Designing a minibinder against a bacterial single-stranded DNA-binding protein

The binder covered a patch of β-strands on a bacterial single-stranded DNA-binding protein, along with the neighbouring N-terminal segment and a loop near the C-terminus. All structures and binding outcomes were computed, not measured.

Target sequence: MSDLNLVVMAGRLAADPEFTTFASGATLCRILVTTRSTEPRRRIDVIPVVQWDPADDAVIRDMVRGDRIWVAGAVQRRFWSAEAGRTSRVEVVAHEIQRQRDRKEEDAGVDTGSSE

Starting binder sequence: SPEERAYRRMVRELQALEASAPYPEARRAVRRQIGNARAIMSLARDFVAESPGSTPEENAKVMASAVRSIREVTDYAFAWVAEYTEEMRRRNQ

The two are predicted to dock like this:
Amino acid sequence: MSDLNLVVMAGRLAADPEFTTFASGATLCRILVTTRSTEPRRRIDVIPVVQWDPADDAVIRDMVRGDRIWVAGAVQRRFWSAEAGRTSRVEVVAHEIQRQRDRKEEDAGVDTGSSE
Amino acid sequence: SPEERAYRRMVRELQALEASAPYPEARRAVRRQIGNARAIMSLARDFVAESPGSTPEENAKVMASAVRSIREVTDYAFAWVAEYTEEMRRRNQ
Repeated sequence: MSDLNLVVMAGRLAADPEFTTFASGATLCRILVTTRSTEPRRRIDVIPVVQWDPADDAVIRDMVRGDRIWVAGAVQRRFWSAEAGRTSRVEVVAHEIQRQRDRKEEDAGVDTGSSE
Repeated sequence: SPEERAYRRMVRELQALEASAPYPEARRAVRRQIGNARAIMSLARDFVAESPGSTPEENAKVMASAVRSIREVTDYAFAWVAEYTEEMRRRNQ
């Protein structure tokens, strides 16, 4: 049977994105996404999301803590062995990241050109 | 918008797949994916509506991402029905 593994979420960045470049040349962008819900009850979750090899013009490179963010990706569980036993972490591997602008950011806006 | 048109087309494709699926479990599986497609579009519409400061281009990118995710859902439904139907034919020999 074909499988489906798809996550779509909209939230806010809990911290500035972190970038790591490995010896292989691969770049990993690590972010934390805060989601809030009221159903079935009120809760706040902070979800680890990663994006491999973001494009040079990827929107995530210009984002900061508190920005509104759209993520589409897949859930993966990474396992590794430690002296104390088997360990794992669940994370979302993003295929798509988009931003959303707050009205305040646009209002505080661009001091364009007129004085320069 | 092209994204809204693409969405409506994919929902129509899923509805046609449901109508033609030969087994109740296959029909239920397609109904679940129609529900998922609608939920994705609703989330995208809400995200865009909550961003009055965003440009039409930024909004279109969110909507395009939603459409691509719905395409994944749609492709999954078609593959699932095809594989399930093949398995059931095998059992009926």

Each candidate was made from the best design so far, called the parent, and compared with it. Mutations were always in the binder.

1. The first candidate had aspartate in place of Glu83, which in helix 3 touched target Met1 and hydrogen-bonded to its backbone. In terms of predicted binding, this was neither a gain nor a loss, and the parent stayed. The shorter aspartate still touched Met1 but lost the hydrogen bond, which apparently mattered little.

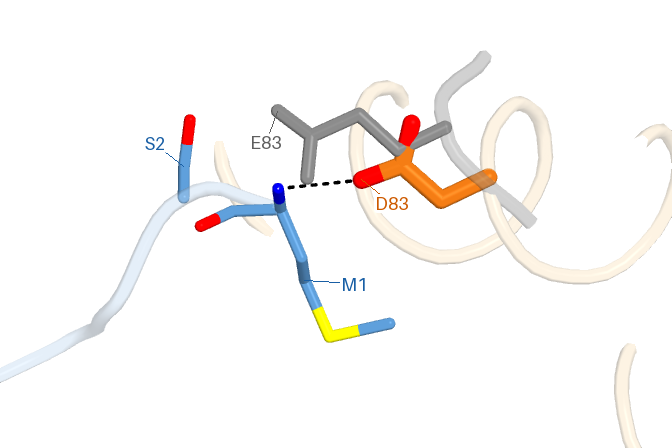
Aspartate in place of Glu83 near target Met1 and Ser2, with the old side chain gray, the new orange and target residues blue. Here and below, any dashes link polar atoms that lie close in one sampled model; the text follows the consensus of the predictions, so the two can differ.

2. Next came arginine in place of Lys61, alanine in place of Ser69, methionine in place of Glu72 and phenylalanine in place of Tyr84. Lys61 lay against target Gln98 and Ser69 against Leu6; Glu72 grazed Leu4, Leu6 and His95, while Tyr84 had no stable contact. The modelled complex held about as before, and the parent remained. Arg61 and Ala69 kept the old contacts, Phe84 found none, and methionine settled against target Leu4 and Leu6 without net benefit to the set.

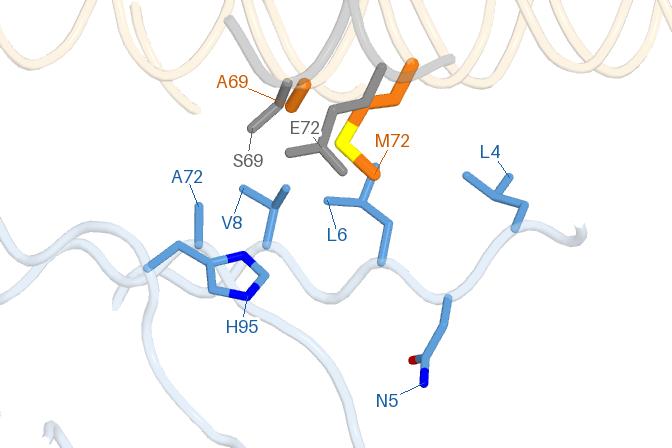
Methionine and alanine in place of Glu72 and Ser69, with target Leu4, Leu6 and His95.

3. This candidate combined threonine in place of Phe47, methionine in place of Glu58, leucine in place of Ala66 and phenylalanine in place of Glu72. Phe47, in helix 2, rested on target Ala10, Arg68, Ile69, Trp70 and Gln100. Glu58 paired with target Arg101, Ala66 touched Trp70, and Glu72 only skimmed the surface. The mutations left the predicted hold far looser and were dropped. No reliable binding arrangement emerged. Losing the ring at 47 was a plausible cause, though not isolated here.

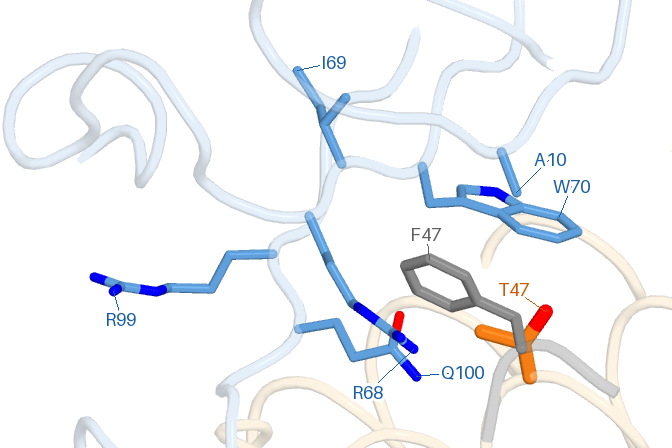
Threonine in place of Phe47, overlaid on the parent's pose, with target Ala10, Arg68, Ile69 and Trp70.

4. Phenylalanine went in place of Tyr76, which lay against target Asp3 and Leu4. Predicted binding was about the same, so tyrosine stayed. The new ring kept those contacts, suggesting that the hydroxyl was dispensable.

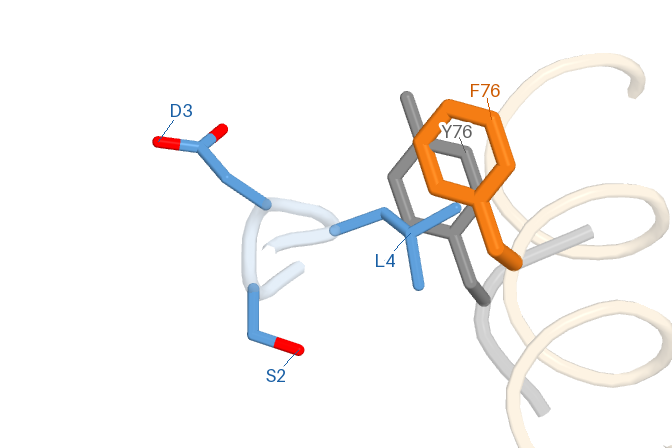
Phenylalanine in place of Tyr76, with target Ser2, Asp3 and Leu4.

5. Arginine in place of Lys61, the neighbour of target Gln98, was tested alone. Computed binding neither gained nor lost, and the parent stood. Arginine, also long and positive, leaned on the same glutamine.

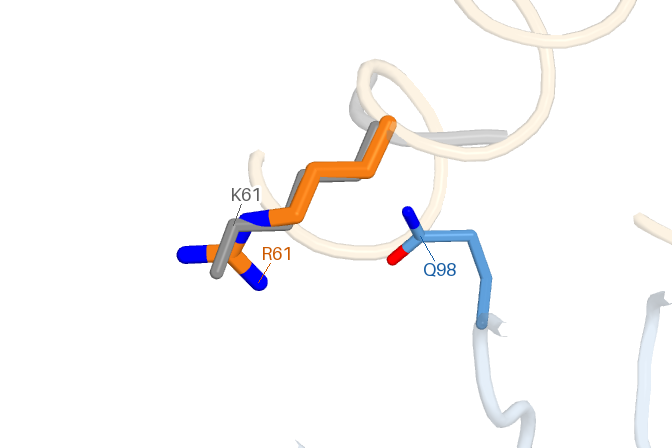
Arginine in place of Lys61 beside target Gln98.

6. Lysine was put in place of Glu72, which only brushed target Leu4, Leu6 and His95. Owing to this mutation, the modelled complex strengthened, and the candidate became the parent. Lysine touched those residues just as lightly. The charge reversal may have helped, but the contacts did not explain the gain.

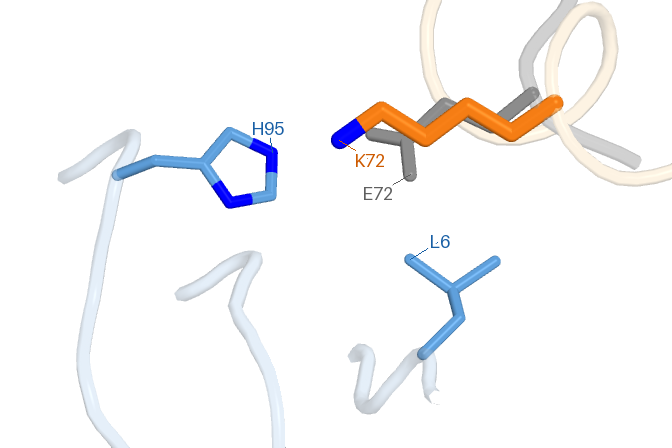
Lysine in place of Glu72, with target Leu6 and His95.

7. This candidate had glycine in place of Ser51, threonine in place of Asn59, arginine in place of Lys61 and phenylalanine in place of Tyr76. Ser51, in a loop, hydrogen-bonded to target Arg68 and touched Gln100; Asn59 hydrogen-bonded to Gln100; Lys61 met Gln98, and Tyr76 met Asp3 and Leu4. The set left the predicted hold tighter and was carried forward. Gly51 made little contact, Thr59 and Arg61 kept their partners, and Phe76 added target Ser2. Binder Phe47 now reached target Arg99, and binder Val48 reached Gln100. Glycine may have let the loop resettle, but no single mutation could be credited.

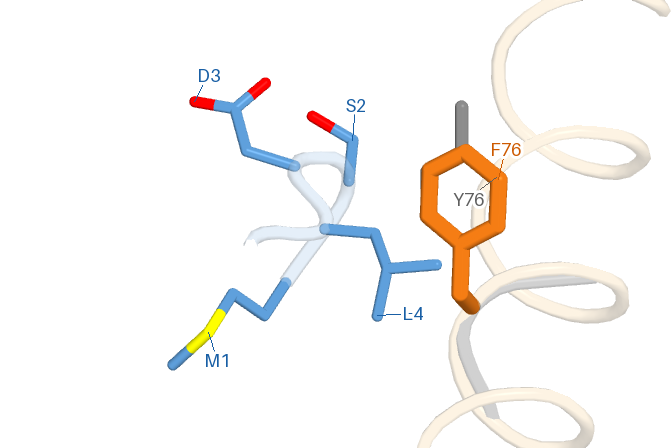
Phenylalanine in place of Tyr76, with target Met1 through Leu4.

8. Leucine went in place of Arg61, which rested on target Gln98. Predicted binding was essentially unchanged, and arginine was retained. Leucine kept the contact, so positive charge seemed unnecessary there.

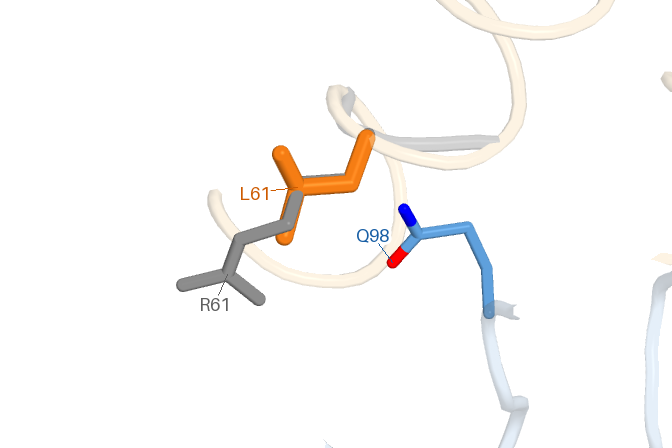
Leucine in place of Arg61 beside target Gln98.

9. Glutamine was tried in place of Phe47, which contacted target Ala10, Arg68, Ile69, Trp70, Arg99 and Gln100. For predicted binding, this was a large step backward, and it was discarded. Glutamine reached only Trp70 and Gln100, and the backbone hydrogen bond to target Arg68 vanished. A flexible polar side chain probably could not fill the space that suited a broad hydrophobic ring.

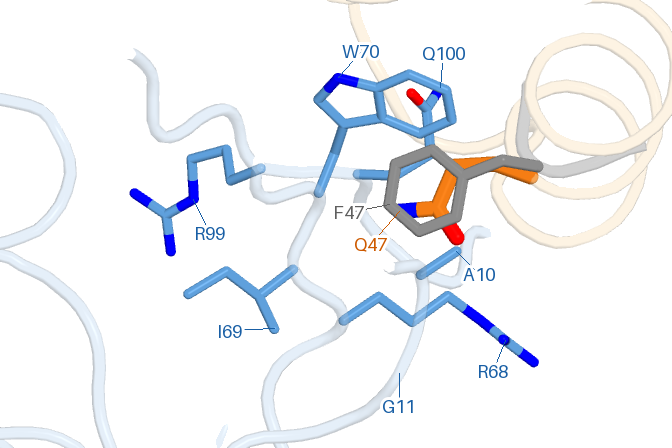
Glutamine in place of Phe47, with target Ala10, Arg68, Ile69, Trp70 and Gln100.

10. Leucine in place of Gln33 came with glutamate in place of each of Phe47, Ser54 and Val62. Gln33 grazed target Leu4, Phe47 filled its site beside Trp70, Ser54 touched Gln100 and bonded to the Arg101 backbone, and Val62 lay on Trp70 and Gln100. The modelled complex weakened greatly, and the parent stayed. No trustworthy pose was found, perhaps because burying charges at 47 and 62 was costly.

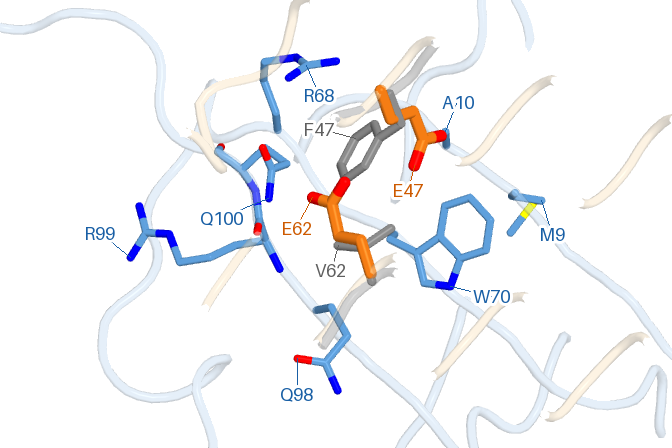
Glutamate in place of Phe47 and Val62, overlaid on the parent's pose, with target Ala10, Trp70 and Gln100.

11. The same positions, with the same starting contacts, received phenylalanine in place of Gln33, methionine in place of Phe47, threonine in place of Ser54 and leucine in place of Val62. These left the predicted hold much looser and were not kept. Met47 missed target Ala10 and Arg99, Leu62 lost Gln100, and Phe33 made no lasting contact, although Thr54 gained a hydrogen bond to Gln100. Shape seemed to matter as well as hydrophobicity, but the blame could not be divided.

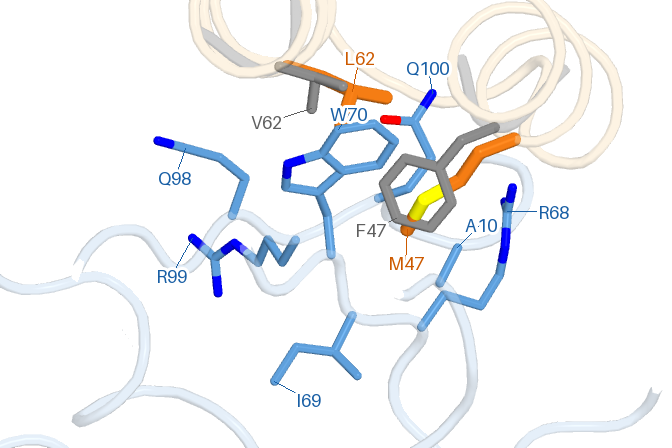
Methionine and leucine in place of Phe47 and Val62, with target Ala10, Trp70, Arg99 and Gln100.

12. Lysine went in place of Asn36, a helix 2 residue without a stable target contact. Predicted binding was stronger, and this became the parent. Lysine merely grazed target Leu4, too little to account for the improvement.

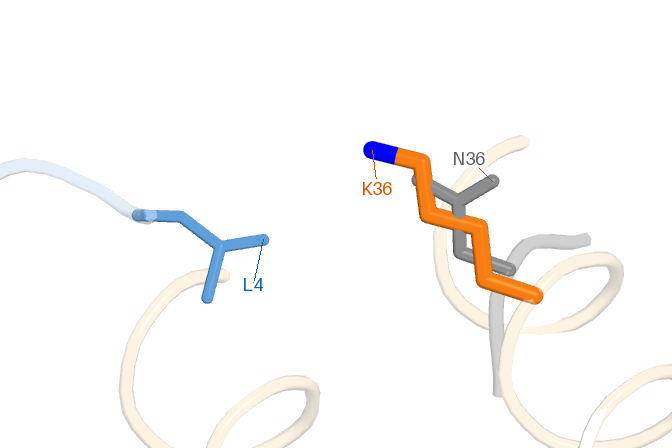
Lysine in place of Asn36 near target Leu4.

13. This candidate had leucine in place of Gln33, alanine in place of Leu43, valine in place of Gly53 and proline in place of Glu83. Leu43 covered target Val8, Met9, Ala10 and Trp70, and Gly53 shared a backbone hydrogen bond with Arg101; Gln33 and Glu83 skimmed Leu4 and Met1, respectively. In predicted binding, this was a large setback, and the parent remained. Ala43 kept only Trp70, while Val53 lay along target Arg101 to Lys104 without the hydrogen bond. Either loss may have hurt, as might proline within a helix.

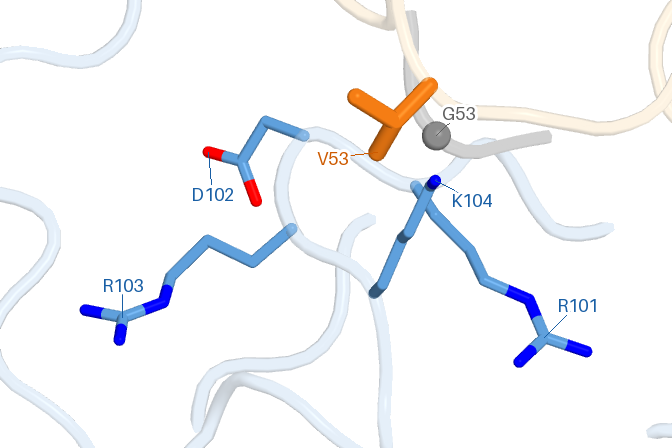
Valine in place of Gly53, with target Arg101 through Lys104.

14. Phenylalanine was put in place of Leu43, which sat on target Val8, Met9, Ala10 and Trp70. The modelled complex weakened, so leucine stayed. The ring kept those partners, but binder Phe47 lost target Arg99, and binder Ser65 lost its packing on Trp70 and hydrogen bond to Glu96. The extra bulk probably shifted the neighbouring contacts.

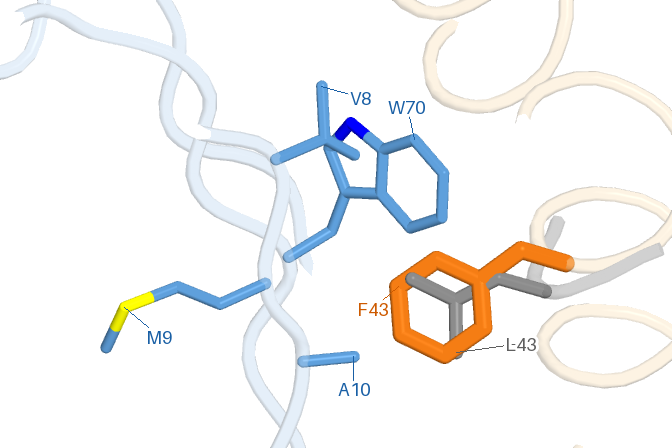
Phenylalanine in place of Leu43, with target Val8, Met9, Ala10 and Trp70.

15. Glutamine went in place of Glu50, which made a salt bridge and a backbone hydrogen bond with target Arg68. This left the predicted hold about as it was, and the parent stood. Only the hydrogen bond survived, suggesting that the salt bridge contributed little.

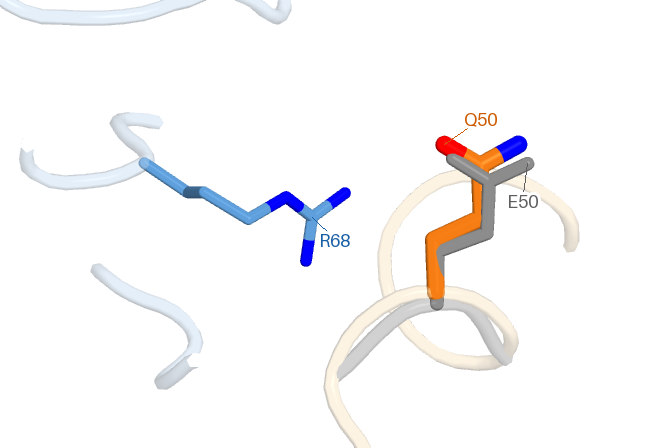
Glutamine in place of Glu50 beside target Arg68.

16. Lysine was tried in place of Arg61, which leaned on target Gln98. Predicted binding was about the same, and arginine stayed. Lysine kept that contact, as leucine had, so the position appeared tolerant.

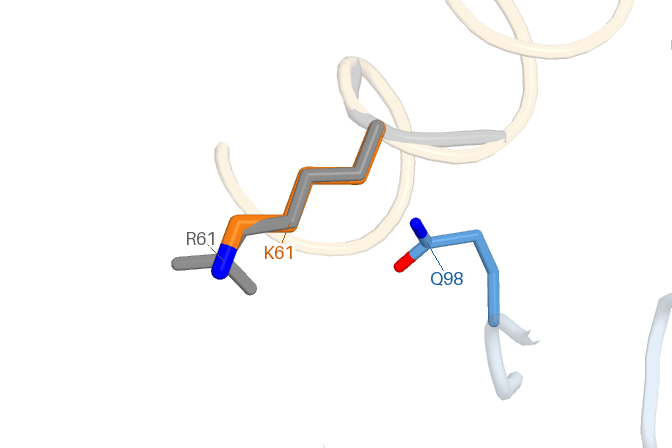
Lysine in place of Arg61 beside target Gln98.

The best design was candidate 12, carrying Lys36, Gly51, Thr59, Arg61, Lys72 and Phe76. It was predicted to bind far better than the start, through a confidently modelled interface.

Final binder sequence: SPEERAYRRMVRELQALEASAPYPEARRAVRRQIGKARAIMSLARDFVAEGPGSTPEETARVMASAVRSIRKVTDFAFAWVAEYTEEMRRRNQ

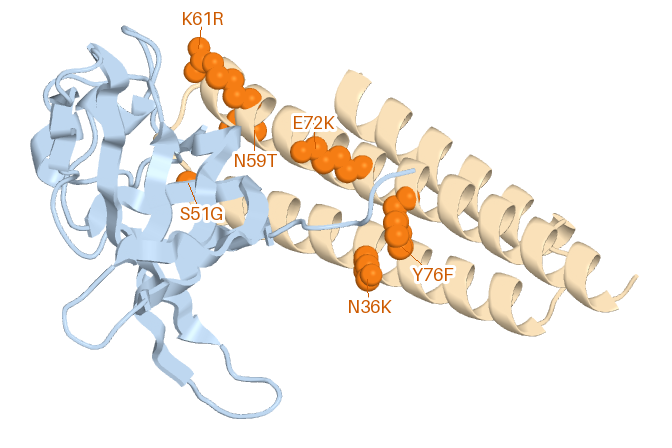
The final complex, with the target pale blue, the binder pale orange and side chains differing from the start as orange spheres.

The predictions favored close hydrophobic packing around target Val8, Ala10 and Trp70: phenylalanine at binder position 47 and leucine at 43, with Val62 and Ala66 alongside. Around this core, binder Gly53 and Ser54 bonded to the target Arg101 backbone, Thr59 to Gln100, and Ser65 to Trp70 and Glu96. At the edges, lysines at binder positions 36 and 72 helped for unclear reasons, while 50, 61, 76 and 83 tolerated the single mutations tried. The clearest things to avoid were a polar residue at 47 and extra bulk at 43; combinations that shrank 43 or placed charges in the core were also predicted to bind much more weakly.